Designing a minibinder against fungal ribosomal protein L38e

Target, ribosomal protein L38e: MPREINDIKTFLEISRRKDASSARIKKNKATGQTKFKVRCQRYLYTLAVKDNDKAEKLKQSLPPSLTISETPKKNAKGKRVAKSS

Starting binder: SESPDREETVRAYRRIVERVEREIERAKRSGRSDERFARRIVRTARELLRGRDPRFARSTFLLFYLIAEDEGLPELAEAFLEAREDVVRRLSQ

Backbone model:
Amino acid sequence: MPREINDIKTFLEISRRKDASSARIKKNKATGQTKFKVRCQRYLYTLAVKDNDKAEKLKQSLPPSLTISETPKKNAKGKRVAKSS
Amino acid sequence: SESPDREETVRAYRRIVERVEREIERAKRSGRSDERFARRIVRTARELLRGRDPRFARSTFLLFYLIAEDEGLPELAEAFLEAREDVVRRLSQ
Repeated sequence: MPREINDIKTFLEISRRKDASSARIKKNKATGQTKFKVRCQRYLYTLAVKDNDKAEKLKQSLPPSLTISETPKKNAKGKRVAKSS
Repeated sequence: SESPDREETVRAYRRIVERVEREIERAKRSGRSDERFARRIVRTARELLRGRDPRFARSTFLLFYLIAEDEGLPELAEAFLEAREDVVRRLSQ
């Protein structure tokens, strides 16, 4: 996929671009991988990180220009997700 | 809300990162990545981050650590990690 990124340096460079607006972070329970998705004007860039320690460091290093969110199904503060809406 | 402080923080972040990346690139090009050069680059980063929010400095040193590690510059990566740990210690007081 032309939107998939293979290395952290390239992903970090993309995340700092002026057209990069948001990042989504999701851990895949089946594989244990953490995926980082950075939304730019043209593409959604994806990096998969296998190492949990490196994924945590990468999460903490993302630029202040990004609006960062974790999986929409999960609220870290609690289980306040309404069943009916 | 969108505050002028956030926009200034983003601009400062980009300027600081660009400046330090140029120093890392110069070290790579010259083939000089020993402990002495690592200390010089980290000192530059410390000066640029001086007076900034400690949490911002912590995140930015971690970014520089990840860049140095990915570039295969172990002395520099260790020096950035040490600088980050110094900030963490100050936050713990």

All structures and binding outcomes here are predicted by computation, and none has been measured.

1. The starting binder is the first template, the design a candidate must beat and replace. How does p.Lys28Arg + p.Glu69Leu compare? Result: It ranks worse. Arg28 avoids a like-charge encounter with target Lys9, but Leu69 cannot keep the salt bridge to target Lys54, and binder Arg14 leaves target Lys18. The lost charge pair is a plausible cause, though neither mutation is tested alone.

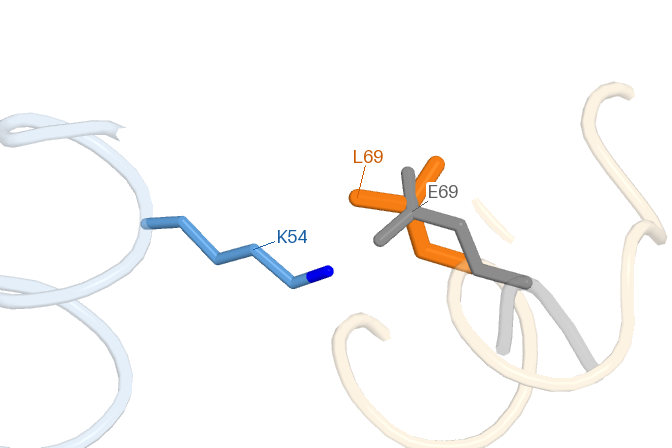
The p.Glu69Leu site near target Lys54, with the old side chain gray, the new one orange and the target blue. These views use one predicted model apiece and draw its polar contacts as dashes; some don't hold up in repeat predictions, and the text doesn't count them.

2. What does p.Tyr65Ala + p.Asp70Glu do? Result: Predicted binding is about unchanged, and the template stays. Ala65 gives up packing on target Lys57. Whereas Asp70 sits near the like-charged target Asp7, Glu70 reaches target Ile8 and takes over the Lys54 salt bridge from binder Glu69. Gains and losses may cancel.

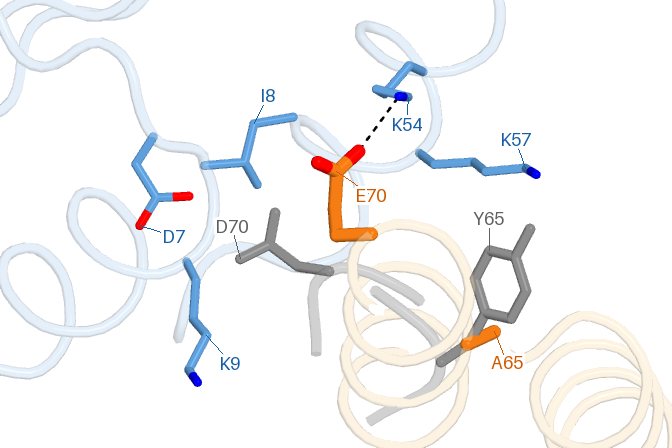
Mutations p.Tyr65Ala + p.Asp70Glu with target Asp7, Ile8, Lys54 and Lys57.

3. How does p.Arg14Glu + p.Leu66Ile fare? Result: Predicted affinity falls sharply. In the template, Arg14 rests on target Lys18, and Leu66 on target Lys57 and Leu58. The candidate cannot be placed reliably, so the charge reversal and the altered branching are both suspects.

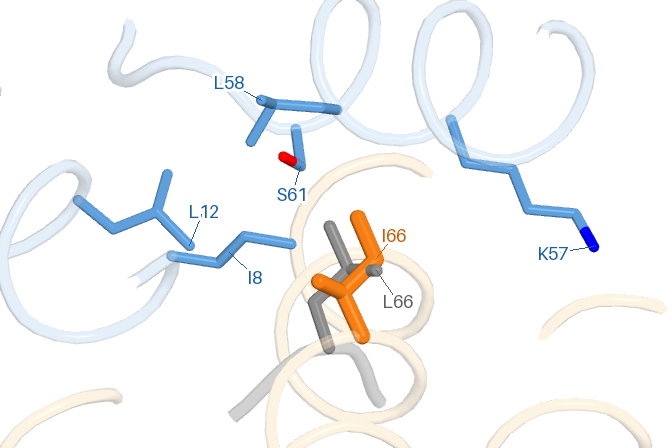
Mutation p.Leu66Ile among target Leu12, Lys57 and Leu58.

4. What follows from p.Leu62Ala? Result: It is predicted to weaken binding. Alanine still touches target Gln60 and Ser61 but no longer reaches Lys57. Binder Leu66 picks up target Leu12, while binder Arg14 loses target Lys18. In this template, the lost packing apparently outweighs the new.

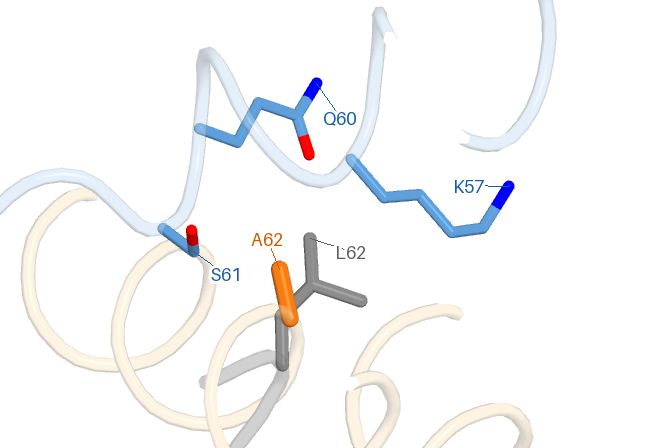
Mutation p.Leu62Ala beside target Lys57, Gln60 and Ser61.

5. Where does p.Leu62Asp + p.Leu66Ser rank? Result: Far worse, with no dependable model of the complex. Together the leucines cover target Lys57, Leu58, Gln60 and Ser61, and short polar side chains probably cannot replace that nonpolar packing.

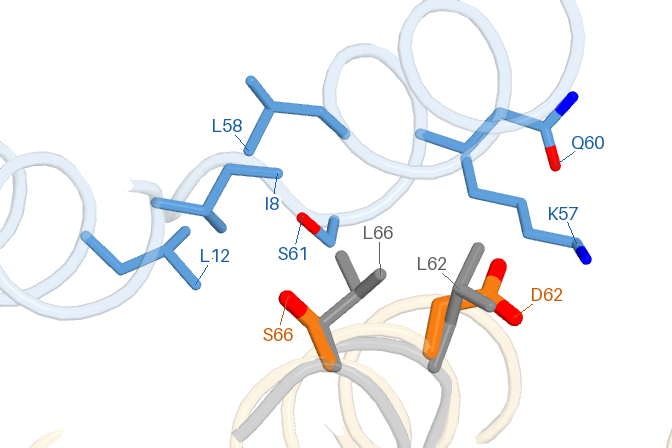
Mutations p.Leu62Asp + p.Leu66Ser overlaid on the template's pose, with target Lys57, Leu58, Gln60 and Ser61.

6. What is the effect of p.Asp70Met? Result: A predicted gain, and this candidate becomes the template. An acid close to target Asp7 gives way to a flexible, nonpolar side chain lying against target Ile8 and Lys9. Relieved repulsion and added packing probably both contribute.

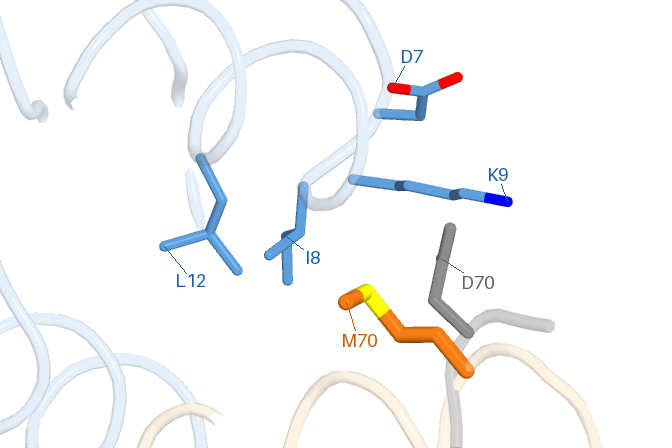
Mutation p.Asp70Met with target Asp7, Ile8, Lys9 and Leu12.

7. How does the new template respond to p.Phe56His + p.Ser59Val? Result: With a large predicted loss, and no trustworthy bound arrangement. Histidine puts a more polar ring where Phe56 meets target Pro64. Valine lacks the hydroxyl that, in the starting design, bonds to the backbone of target Gln60. Either could be responsible.

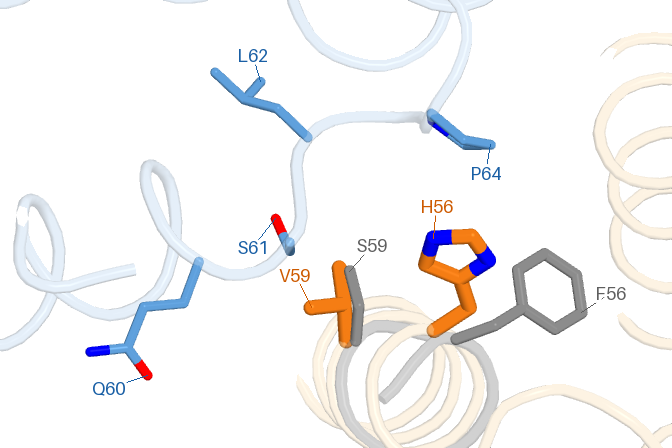
Mutations p.Phe56His + p.Ser59Val overlaid on the template's pose, near target Gln60 and Pro64.

8. What happens with p.Arg14Asn? Result: Predicted affinity falls. Arg14 hydrogen-bonds to the backbone of target Arg16 and Arg17 and lies against Lys18. Asparagine only grazes Arg16, apparently too short to hold this loop as the binder sits here.

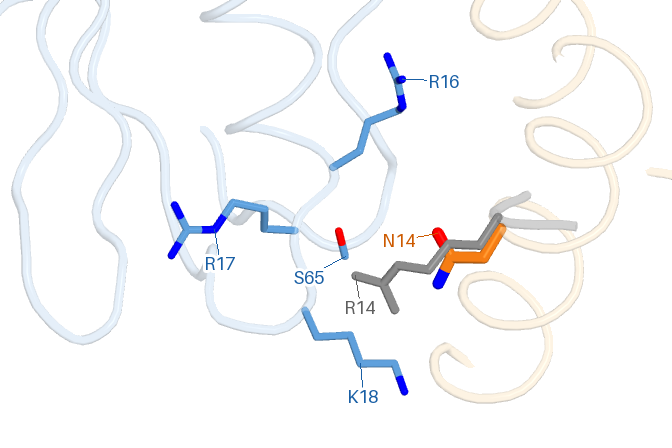
Mutation p.Arg14Asn facing target Arg16, Arg17 and Lys18.

9. How does p.Arg6Thr + p.Glu69Ile compare? Result: It ranks far worse, and its placement is uncertain. The mutations remove an arginine that bonds to the backbone of target Pro64 and Ser65, and an acid paired with target Lys54. Losing both polar anchors may explain the drop, but their shares cannot be separated.

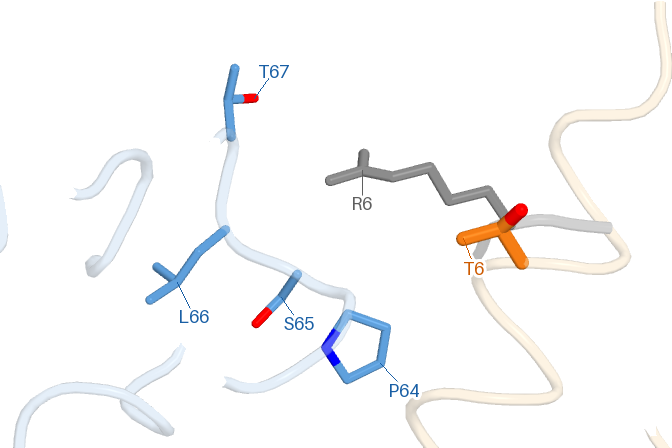
Mutation p.Arg6Thr overlaid on the template's pose, beside target Pro64 and Ser65.

10. What does p.Arg14Glu do alone? Result: It is predicted to weaken binding. Glutamate cannot donate arginine's hydrogen bonds to the target backbone, and it scarcely meets target Lys18 despite their opposite charges. The loss is smaller than in candidate 3, suggesting that Ile66 adds harm there, although the templates differ.

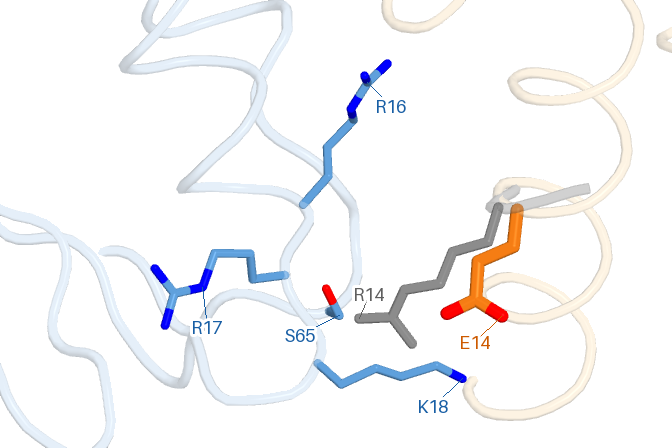
Mutation p.Arg14Glu facing target Arg16, Arg17 and Lys18.

11. What comes of combining p.Arg14Asn + p.Leu62Ala? Result: Predicted affinity rises, and both mutations join Met70 in the template. Asn14 gives up target Arg17 and Lys18 but hydrogen-bonds to both the backbone and side chain of Arg16. Ala62 loses target Lys57, keeps Gln60 and bonds through its own backbone to Ser61. Binder Arg6, Glu7 and Leu63 gain contacts with target Ala20, Lys18 and Ser61 respectively, while binder Thr9 and Val10 lose packing on the target's Pro64 loop. Each mutation ranks worse alone (Ala62 in the starting design), so the two smaller side chains may together let the binder settle differently.

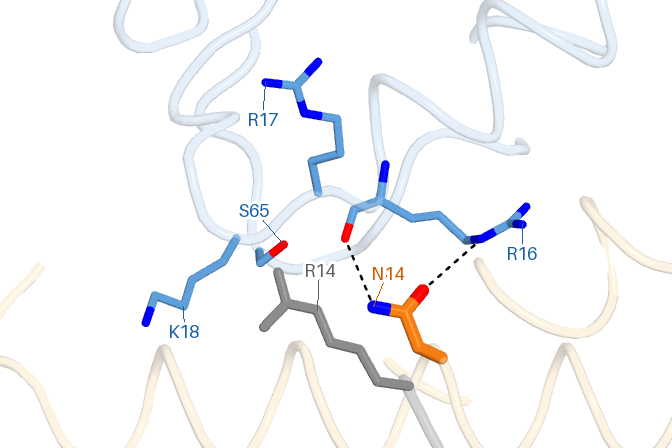
Mutation p.Arg14Asn with target Arg16, Arg17, Lys18 and Ser65.

12. How does p.Phe56Leu fare? Result: It brings a large predicted loss. Leucine still touches target Pro64, but binder Tyr13 no longer does. The phenyl ring may organize the packing around this proline, though the contact change seems small for so steep a fall.

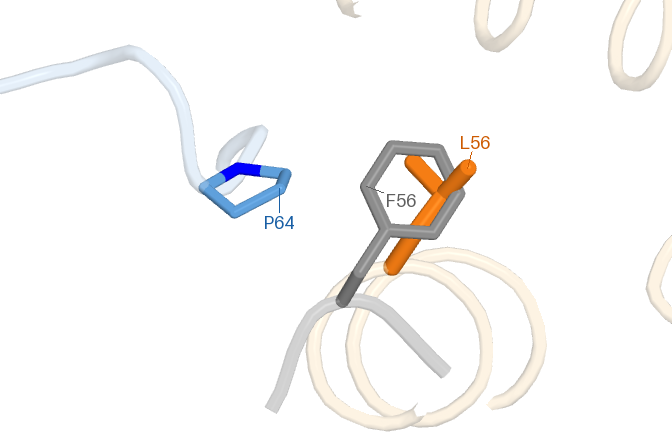
Mutation p.Phe56Leu beside target Pro64.

13. What is the effect of p.Leu66Arg? Result: It is predicted to weaken binding greatly, and no convincing complex emerges. Leu66 nestles against target Lys57 and Leu58, where arginine would probably bury a bulky positive group beside another positive charge.

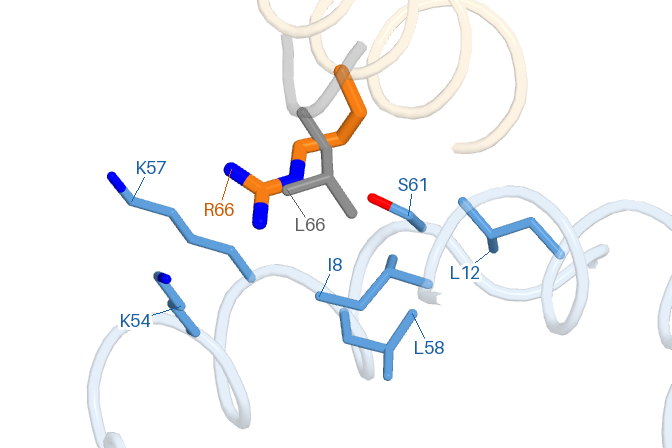
Mutation p.Leu66Arg among target Leu12, Lys54, Lys57 and Leu58.

14. Where does p.Val10Leu rank? Result: About level with the template, which is retained. Leucine turns valine's glancing contacts with target Arg16, Lys18 and Ser65 into packing. Binder Arg6 and Thr9 also gain packing on Ser65, and binder Tyr13 bonds to the backbone of target Ser61. Loss of the salt bridge from binder Glu7 to target Lys18 may offset these additions.

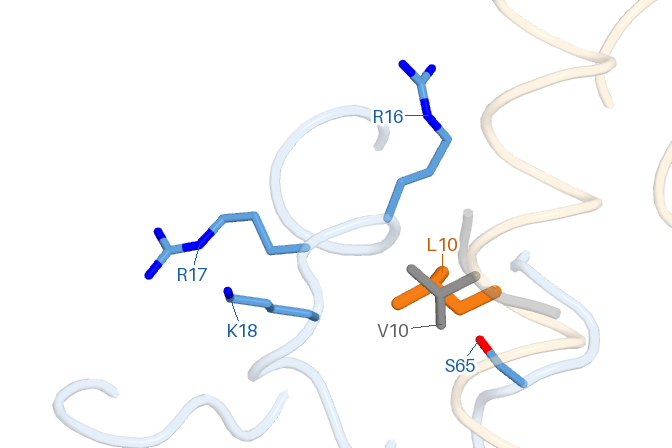
Mutation p.Val10Leu with target Arg16, Lys18 and Ser65.

15. What follows from p.Glu69Asp? Result: The candidate ranks worse. In this template, Glu69 both pairs with and packs along target Lys57. The shorter aspartate keeps only the salt bridge, and binder Glu7 loses its own to target Lys18. Reach seems to matter as well as charge.

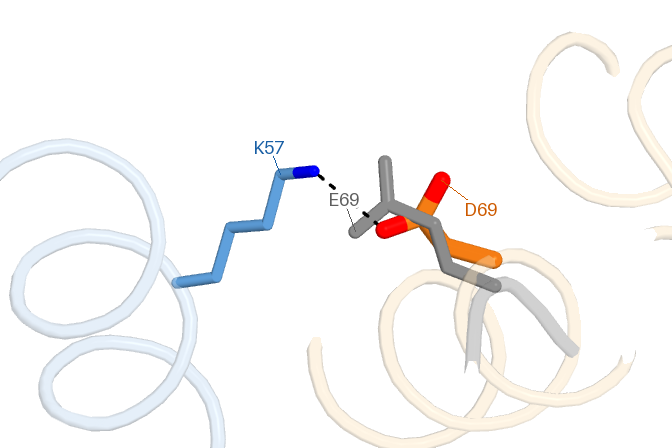
Mutation p.Glu69Asp beside target Lys57.

16. What does p.Val10Arg do? Result: It is predicted to strengthen binding and is kept. Arg10 packs against target Lys18, which valine only brushes, and binder Tyr13 bonds to the backbone of target Ser61. Binder Glu7 loses its salt bridge, and binder Asn14 its bond to the side chain of target Arg16. Leu10 makes similar gains without ranking better, so the contacts do not explain arginine's advantage.

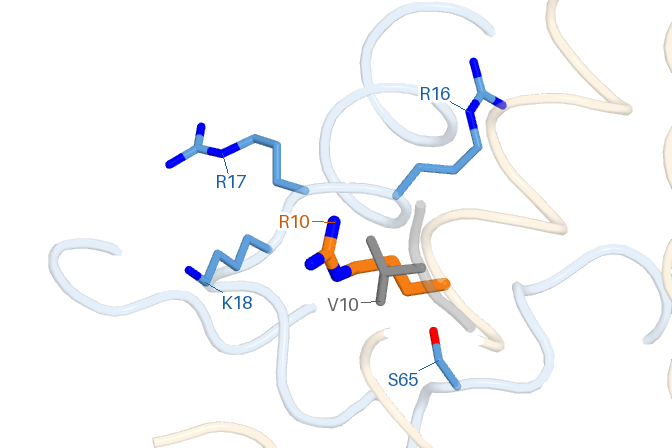
Mutation p.Val10Arg with target Arg16, Lys18 and Ser65.

The best design carries p.Val10Arg + p.Arg14Asn + p.Leu62Ala + p.Asp70Met. It ranks far better than the start, and its interface is modelled with confidence.

Final binder: SESPDREETRRAYNRIVERVEREIERAKRSGRSDERFARRIVRTARELLRGRDPRFARSTFALFYLIAEMEGLPELAEAFLEAREDVVRRLSQ

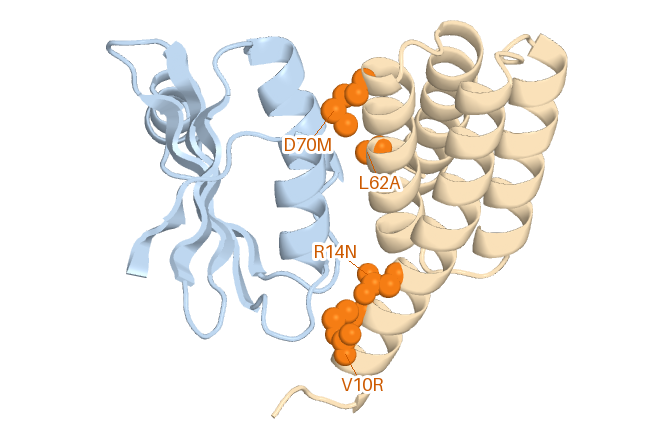
The final complex, with the target pale blue, the binder pale orange and the mutated side chains as orange spheres.

The predictions favor a binder that grips this target mainly with its first and third helices. On the third, they favor nonpolar packing: Phe56 on target Pro64, Leu63 on target Leu12 and Ser61, Leu66 on target Lys57 and Leu58, and Met70 on target Ile8. Binder Glu69 and Glu71 border this patch, pairing with target Lys57 and Lys9, while Arg84 on the binder's fourth helix bonds to target Gln60.

On the first helix, binder Tyr13, Val17 and Glu21 surround target Arg16 with aromatic, aliphatic and acidic groups. Hydrogen-bond donors at binder positions 6 and 14 hold the backbone of the target's loops, and arginine is preferred at 10. Asn14 and Ala62 are favored only as a pair.

The predictions argue against leucine at binder position 56, glutamate at 14, arginine at 66 and a shorter acid at 69. Other replacements of Leu66 and nonpolar residues at 69 also look unfavorable, though that evidence comes only from double mutations.